# Binder design notes: excisionase family DNA-binding protein (Nocardia)

One arginine stands out at this site. It lies in the first helix of the target, an excisionase family DNA-binding protein from Nocardia, and the starting binder met it with both an acidic side chain and nonpolar packing. Around it the site mixed greasy leucine, isoleucine and methionine side chains with several acidic residues.

Everything below, structures and outcomes alike, was computed rather than measured: these are plausible model predictions that no experiment has checked.

Target sequence: MTTNADDAMRRLITEPTVSVEDTARLLGIGRSTVYAAVKSGEMPSIRVRSRVRIPSNWVRHMLLLGGDLELSVIE

Starting binder sequence: SPEELKRILLAIAKILAREVRKVLRRVRKSNDPKIIAALAFLLNIANIIKALLERYGDLDEDELRYIQAIAEAYWRKLERIERRIRRQERRRRR

Predicted starting complex, target first:
Amino acid sequence: MTTNADDAMRRLITEPTVSVEDTARLLGIGRSTVYAAVKSGEMPSIRVRSRVRIPSNWVRHMLLLGGDLELSVIE
Amino acid sequence: SPEELKRILLAIAKILAREVRKVLRRVRKSNDPKIIAALAFLLNIANIIKALLERYGDLDEDELRYIQAIAEAYWRKLERIERRIRRQERRRRR
Repeated sequence: MTTNADDAMRRLITEPTVSVEDTARLLGIGRSTVYAAVKSGEMPSIRVRSRVRIPSNWVRHMLLLGGDLELSVIE
Repeated sequence: SPEELKRILLAIAKILAREVRKVLRRVRKSNDPKIIAALAFLLNIANIIKALLERYGDLDEDELRYIQAIAEAYWRKLERIERRIRRQERRRRR
């Protein structure tokens, strides 16, 4: 329920999955972009009940790579 | 120690944020929106790390090492962006 980015980062480093909202906030993209990436298979996900959850390890890895995706876009 | 590592990482995050702001001020007039967006994201990450380290005192060593890896990765990204900016500036100057 929290929208604070530092709370999202804490959940990212301590929990096995993160919400779509946390993912969007941490990666600097919109929630709709996250859902589109999940639908296309670009972003891994699991369903927990009716919610889409993103594996924390994937998001942690993407943040470490962060520059490669952003540099690709600016070329 | 974890407390020493935390103190060092907080200092690094503050420096990273400061350096990104300096580059951002320099390139705003060039109006390359992709470079500006990349720098804004870098600044956001640096500020998140700073806030995280300021608010949470119970981060263990493995968690702090991940934060260290993030700080190092984004420092390298800033250096890559600065090199790209310099190449663009050289091509515009004669």

The arginine is the target's R10. The starting binder, a 94-residue minibinder, reached it from L52 in its helix 2 and from Y56 and D58 in the loop that follows. Nearby, the binder's R55 formed a salt bridge with the target's D6 and D7. Binder helix 3 ran along the target's I13, R60 and L63 to G66, with Y66 and K77 among its main contacts.

Each mutant below carried two mutations and was compared with the incumbent, the best design up to that point.

## 1. F to L at position 41, R to A at position 55

The mutant with F to L at position 41 and R to A at position 55 was predicted to be a weaker binder of the target than the incumbent. Both positions sit in helix 2. F41 had packed on the target's L27 and G28, while R55 had bridged D6 and D7. The model settled on no reliable placement for the mutant, so its new contacts can't be read. Alanine has no charge to offer the two aspartates, which probably contributed. The starting design stayed the incumbent.

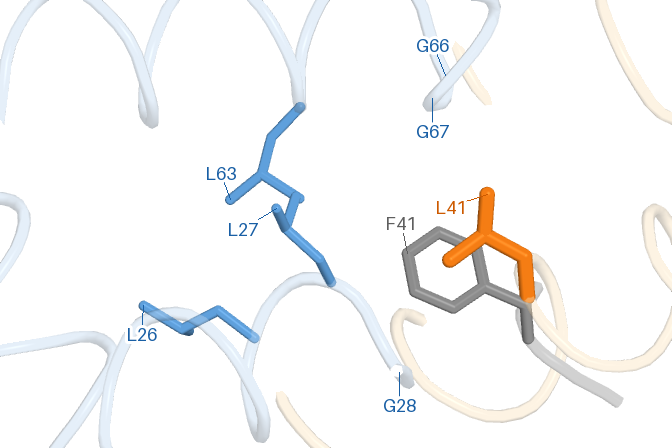
F to L at position 41, with the old side chain in gray, the new one in orange and the target's L26, L27, G28, L63, G66 and G67 in blue. In every panel, a dashed line is a polar contact in that particular model; a bond that most other predictions lack is treated as absent in the text.

## 2. K to R at position 34, L to Y at position 52

With K to R at position 34 and L to Y at position 52, both in helix 2, the binder's engagement with the target was predicted to be impaired. R34 kept the packing on the target's V73 that K34 had made. Y52 still met M9 and R10 and even added I13. Elsewhere, I48 exchanged A5 for L26, and K77 lost its hydrogen bond to the backbone of G66. The larger, more polar tyrosine may have suited this spot less well than leucine, though its own contacts don't show why. The incumbent was unchanged.

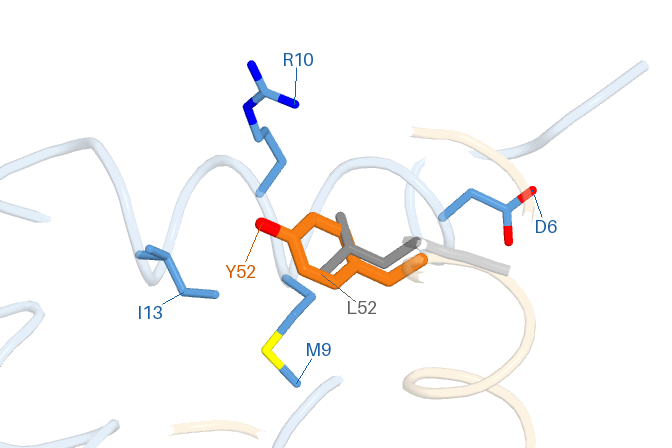
L to Y at position 52, near the target's D6, M9, R10 and I13.

## 3. L to F at position 42, R to K at position 55

Evaluated: L to F at position 42 and R to K at position 55, both in helix 2. This mutant was predicted to bind more strongly than the incumbent. L42 had made no lasting contact with the target, whereas F42 packed on L71. K55 kept a salt bridge with D7 but not the one with D6. In helix 3, E63 also reached T14, and K77 gained hydrogen bonds to the backbones of L64 and L65. The bulkier aromatic ring at 42 plausibly helped by reaching L71, but the two mutations were not separated. Both were carried forward in the new incumbent.

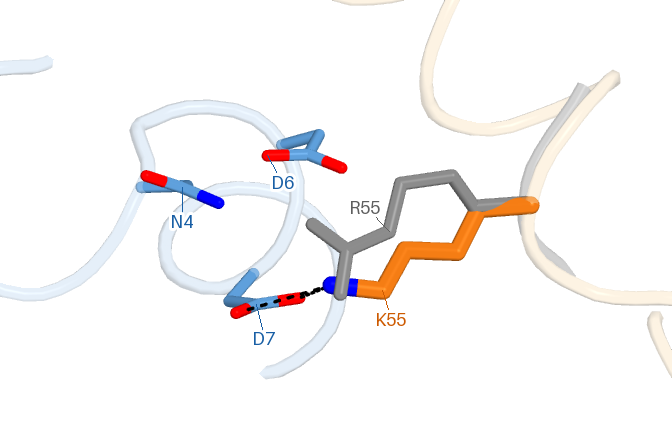
R to K at position 55, near the target's N4, D6 and D7.

## 4. I to A at position 48, E to D at position 63

Once I to A at position 48 (helix 2) and E to D at position 63 (helix 3) were adopted, the binder was predicted to hold the target more loosely. I48 had packed on A5 and M9; A48 kept only A5. E63 had packed on R10, I13 and T14 and formed a salt bridge with R10; D63 kept only I13. New salt bridges from K77 and R80 to the target's D68 did not make up the difference. Both replacements were shorter, which likely explains the lost reach. The incumbent stood.

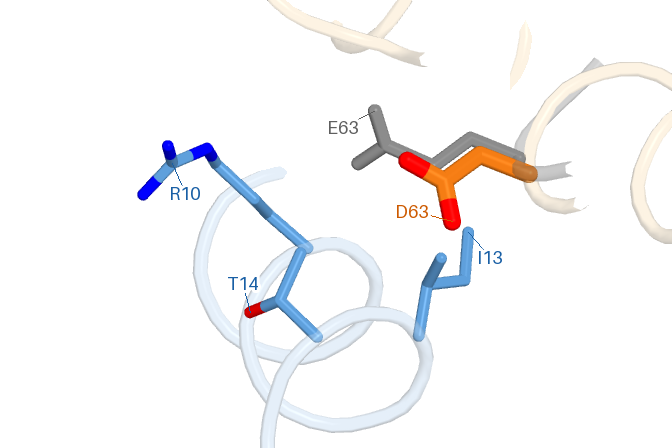
E to D at position 63, near the target's R10, I13 and T14.

## 5. Y to D at position 66, K to L at position 77

Y to D at position 66 and K to L at position 77, both in helix 3, were expected to weaken binding greatly. Y66 had packed on I13, R60 and L64 and hydrogen-bonded to the backbone of R60. K77 had hydrogen-bonded to the backbones of L64 and L65 and packed on L71. No dependable placement emerged for this mutant, so neither new side chain can be described at the interface. A charged aspartate is probably a poor partner for the I13 and L64 surface. Neither mutation was kept.

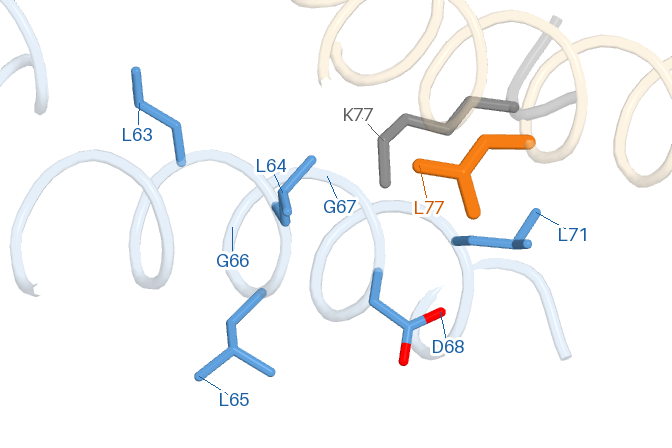
K to L at position 77, near the target's L63, L64, L65, G66, G67, D68 and L71.

## 6. L to F at position 59, I to K at position 67

L to F at position 59 and I to K at position 67 vs. the incumbent: much weaker, by prediction. L59, in the loop, had packed on the target's R10, and I67, in helix 3, on I13. The mutant's placement was again too uncertain to read. Lysine's charge likely sat badly against nonpolar I13; what phenylalanine did at 59 can't be told from this pair. The incumbent remained in place.

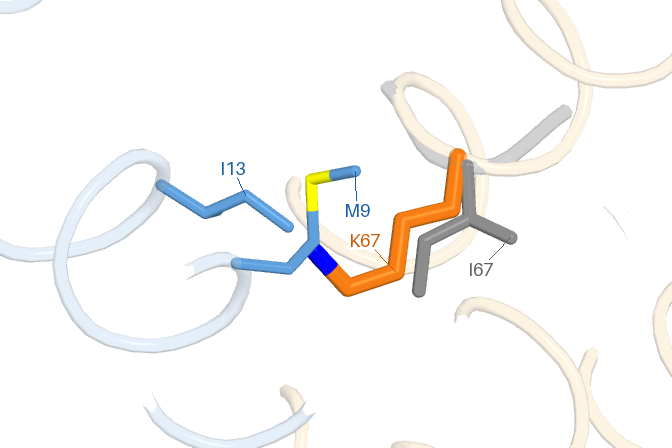
I to K at position 67, laid onto the earlier design's pose, near the target's M9 and I13.

## 7. I to E at position 48, K to R at position 55

The mutant with I to E at position 48 and K to R at position 55, both in helix 2, was predicted to be a weaker binder than the incumbent. E48 kept A5 but lost M9. R55 gained ground on paper, bridging both D6 and D7 and packing on T2. Meanwhile E63 lost its salt bridge with R10 and its contact with T14, and L59 let go of R10. A charged glutamate is a poor match for nonpolar M9, a likely part of the cost. The incumbent kept I48 and K55.

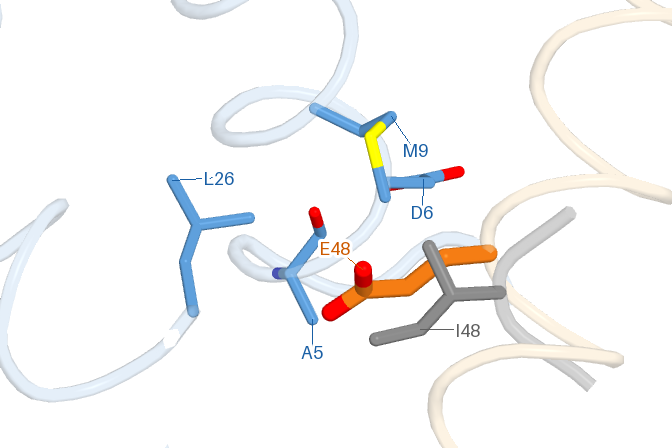
I to E at position 48, near the target's A5, D6, M9 and L26.

## 8. E to H at position 63, Y to F at position 66

With E to H at position 63 and Y to F at position 66, both in helix 3, the binder's engagement was predicted to be preserved, at about the incumbent's level. H63 kept I13 and T14 but gave up R10, salt bridge included. F66 kept its packing on I13, R60 and L64 and lost only the hydrogen bond to R60's backbone. The retained aromatic ring probably accounts for much of that tolerance. With no clear gain, the incumbent was not replaced.

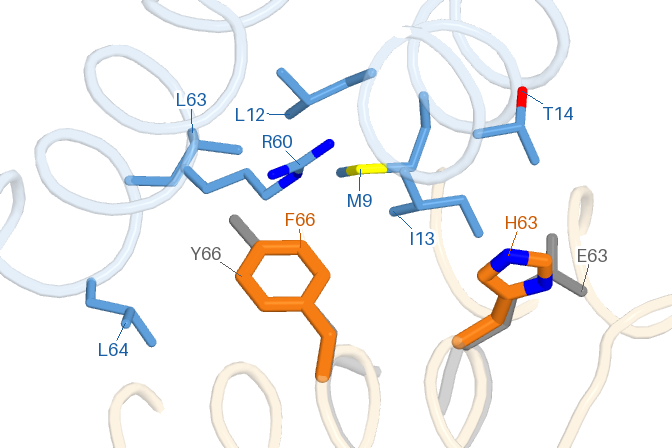
Y to F at position 66 and E to H at position 63, near the target's M9, L12, I13, T14, R60, L63 and L64.

## 9. F to Y at position 42, R to S at position 84

Evaluated: F to Y at position 42 (helix 2) and R to S at position 84 (helix 3). This mutant was predicted to bind about as strongly as the incumbent. Y42 packed on E70 where F42 had packed on L71. R84 had only grazed I74, and S84 only grazed V73. Y74 also picked up packing on L63. Both mutations kept an aromatic ring at 42 and swapped one marginal contact for another at 84, which may be why little changed. The incumbent was retained.

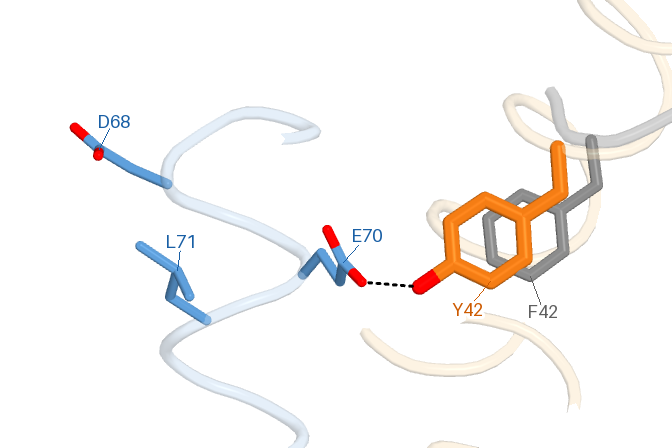
F to Y at position 42, near the target's D68, E70 and L71.

## 10. L to H at position 52, Y to L at position 66

Once L to H at position 52 (helix 2) and Y to L at position 66 (helix 3) were adopted, the binder was predicted to hold the target far more loosely. L52 had packed on M9 and R10, and Y66 on I13, R60 and L64. The mutant's placement could not be trusted, so the replacement contacts are unknown. Leucine is nonpolar but lacks an aromatic ring, a possible reason for trouble at 66; the share owed to H52 is unresolved. The incumbent carried on.

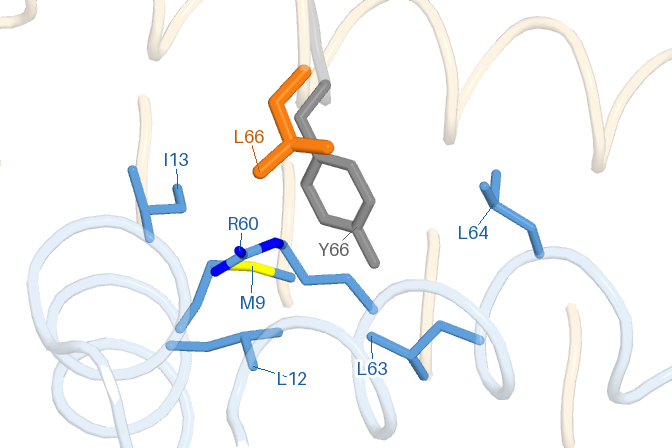
Y to L at position 66, near the target's M9, L12, I13, R60, L63 and L64.

## 11. F to L at position 41, D to E at position 58

F to L at position 41 (helix 2) and D to E at position 58 (loop) were expected to weaken binding. F41 had packed on L27, G28 and G67; L41 met only G66. D58 had formed a salt bridge with R10, whereas E58 touched it through a hydrogen bond from its own backbone. K77 gained a salt bridge with D68 but lost its bond to L65's backbone. Leucine's smaller side chain likely covered less of the target here. Both mutations were dropped.

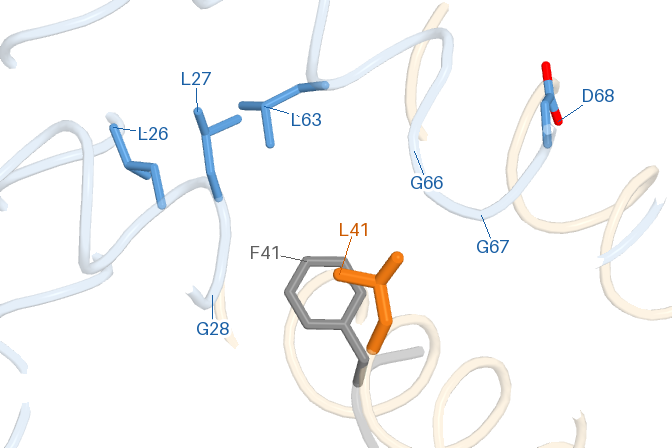
F to L at position 41, near the target's L26, L27, G28, L63, G66, G67 and D68.

## 12. I to V at position 48, K to I at position 77

I to V at position 48 (helix 2) and K to I at position 77 (helix 3) vs. the incumbent: weaker, by prediction. V48 kept both A5 and M9. I77 packed on G67 and L71 but lost the hydrogen bonds to the backbones of L64 and L65. E63 also lost T14, and I70 lost L63. Isoleucine's side chain cannot form hydrogen bonds, so the change at 77 is a plausible source of the loss. The incumbent was unaltered.

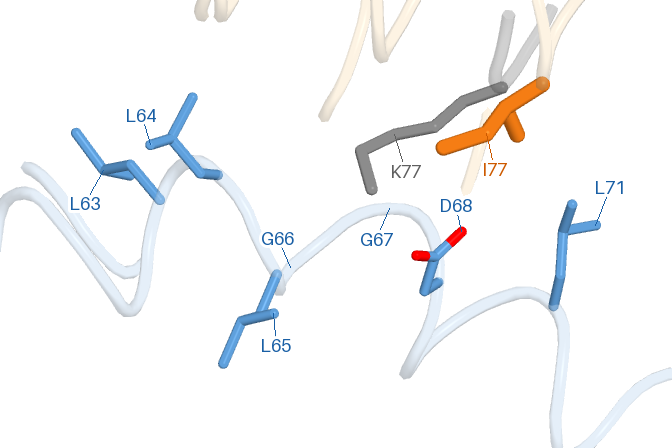
K to I at position 77, near the target's L63, L64, L65, G66, G67, D68 and L71.

## 13. F to L at position 42, Y to A at position 66

The mutant with F to L at position 42 (helix 2) and Y to A at position 66 (helix 3) was predicted to be a far weaker binder than the incumbent. L42, a return to the original residue, lost its steady hold on L71. A66 kept I13 but lost R60, L64 and the backbone hydrogen bond. New packing by F41 on G66 and Y74 on L63 did not compensate. Alanine is much smaller than tyrosine, which probably left part of this surface uncovered. The incumbent held its place.

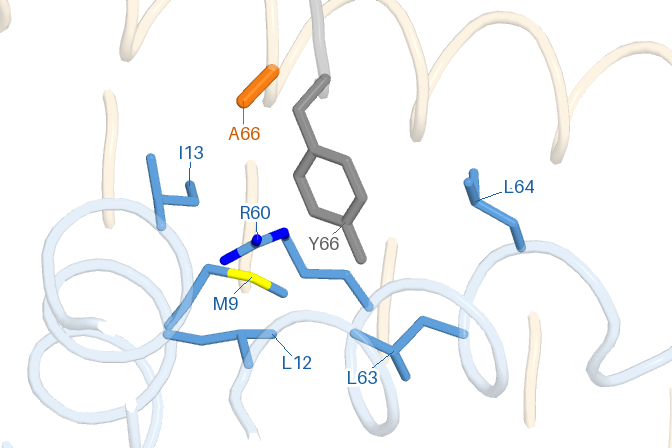
Y to A at position 66, near the target's M9, L12, I13, R60, L63 and L64.

## 14. F to L at position 41, L to V at position 52

With F to L at position 41 and L to V at position 52, both in helix 2, the binder's engagement was predicted to be severely impaired. L41 again met only G66, in place of L27, G28 and G67. V52 kept M9 and touched D6, but no longer packed on R10. K77 gained a salt bridge with D68, and I81 gained packing on L71. Both replacements were smaller, which fits the lost contacts, though the contacts alone don't explain so large a drop. The incumbent was kept.

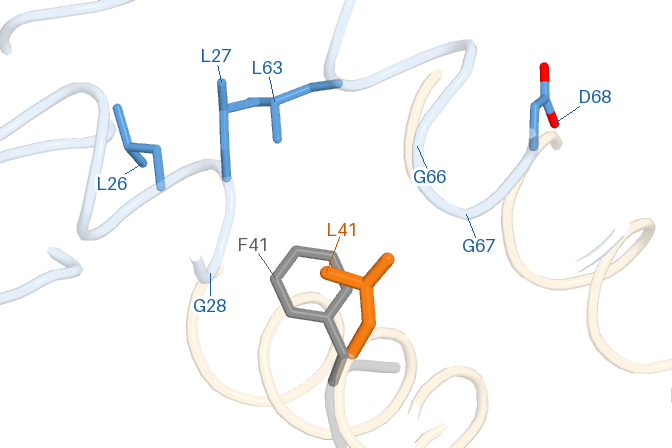
F to L at position 41, near the target's L26, L27, G28, L63, G66, G67 and D68.

## 15. A to V at position 38, R to Y at position 84

Evaluated: A to V at position 38 (helix 2) and R to Y at position 84 (helix 3). This mutant was predicted to bind far more strongly than the incumbent. A38 had only brushed E70, while V38 packed on it. R84 had grazed I74, while Y84 packed on it, joined by I35. K77 and R80 both gained salt bridges with D68, though K77 lost its bond to L65's backbone. The larger side chains probably filled space at this edge; their separate shares are unknown. Both mutations entered the new incumbent.

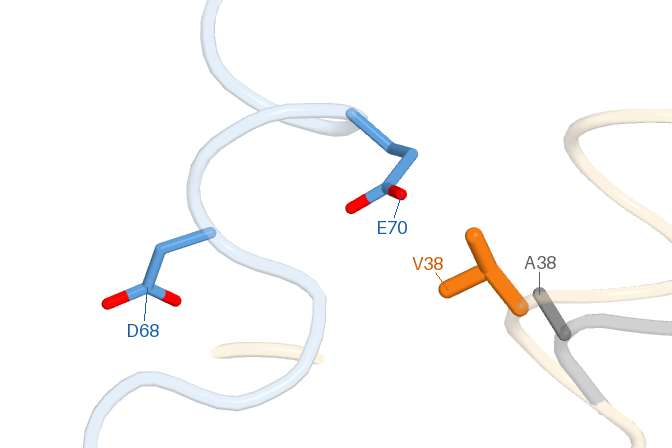
A to V at position 38, near the target's D68 and E70.

## 16. E to P at position 63, I to T at position 81

Once E to P at position 63 and I to T at position 81, both in helix 3, were adopted, the binder was predicted to hold the target far more loosely. E63 had packed on R10, I13 and T14 and bridged R10; P63 kept only I13. I81 had packed on L71, which T81 merely grazed. Proline often disturbs helices, so it may have cost more than its own contacts. The incumbent was not displaced.

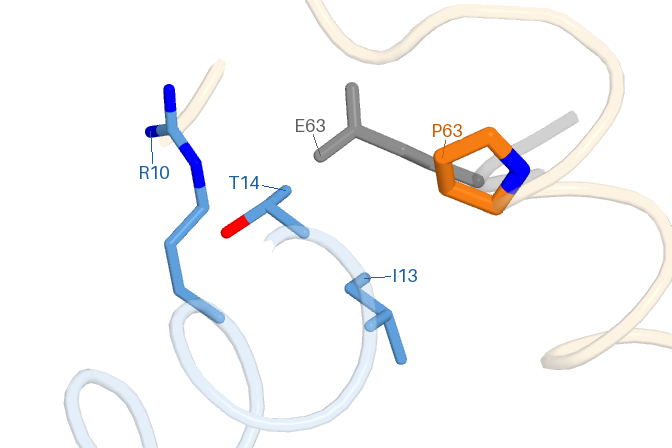
E to P at position 63, near the target's R10, I13 and T14.

## 17. Y to I at position 66, A to E at position 69

Y to I at position 66 and A to E at position 69, both in helix 3, were expected to weaken binding. I66 kept I13 but lost R60, L64 and the backbone hydrogen bond. E69 packed on L64, which A69 had barely met, yet I70 lost both L63 and L64. Isoleucine has no aromatic ring, a likely handicap at 66. The incumbent stayed.

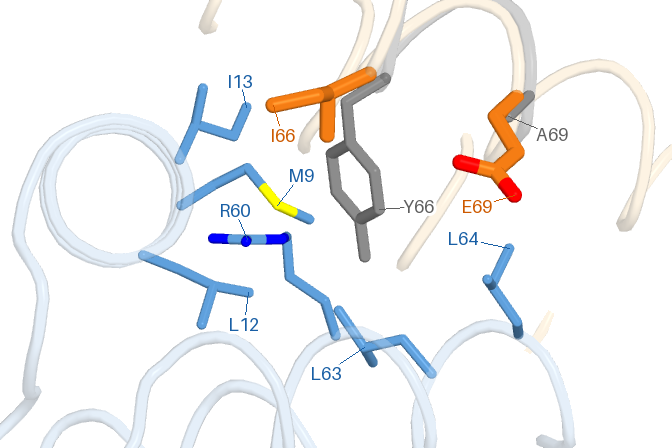
Y to I at position 66 and A to E at position 69, near the target's M9, L12, I13, R60, L63 and L64.

## 18. V to I at position 38, K to Y at position 55

V to I at position 38 and K to Y at position 55, both in helix 2, vs. the incumbent: weaker, by prediction. I38 still packed on E70. K55 had bridged D6 and D7, whereas Y55 only skimmed D6. I35 also lost I74. Tyrosine carries no positive charge to pair with the aspartates, the likeliest reason for the decline. Neither mutation was carried forward.

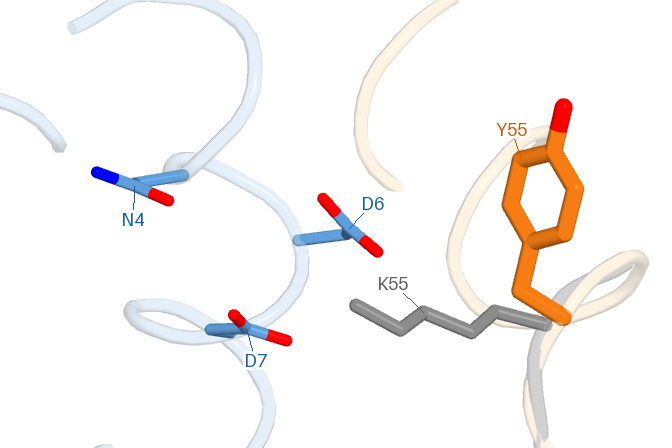
K to Y at position 55, near the target's N4, D6 and D7.

## The best design

The best design overall was the mutant from section 15. It differed from the start by L to F at 42, R to K at 55, A to V at 38 and R to Y at 84, and was predicted to bind far more strongly than the starting design.

Final binder sequence: SPEELKRILLAIAKILAREVRKVLRRVRKSNDPKIIAVLAFFLNIANIIKALLEKYGDLDEDELRYIQAIAEAYWRKLERIERYIRRQERRRRR

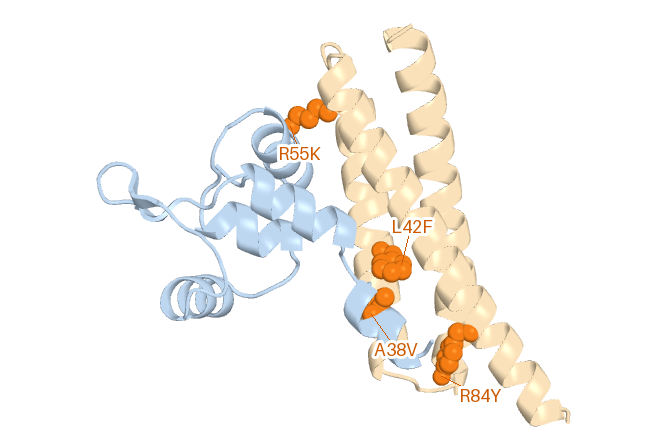
The whole final complex, with the target in pale blue, the binder in pale orange and the side chains that differ from the start shown as orange spheres.

## What this target wants from a binder

The predictions favor an aromatic side chain at binder position 66, against the target's I13, R60 and L64. Phenylalanine was tolerated alongside a change at 63, while D, L, A and I all came with losses. The ring seems to matter more than the hydrogen bond, though every test included a second mutation.

In helix 2, they favor phenylalanine at 41 over leucine, isoleucine at 48 over A, E or V, and leucine at 52 over Y, H or V. These positions cover the L27 and G28 region, A5 and M9, and M9 and R10, respectively. At 42, an aromatic residue looks preferable to leucine.

Position 55 calls for positive charge facing D6 and D7. Lysine appeared in the better designs, but its edge over arginine was never isolated. Position 77 favors lysine, which can pair with D68 and hydrogen-bond to the nearby backbone; nonpolar replacements there came with losses. At 38 and 84, valine and tyrosine arrived together with the largest gain, so they are best kept as a pair until tested apart.

What to avoid, on these predictions, is charge against the nonpolar patch around M9 and I13, smaller side chains at 41 and 66, and proline at 63. The salt bridge from E63 to R10 looks less essential, since histidine there was tolerated alongside F66.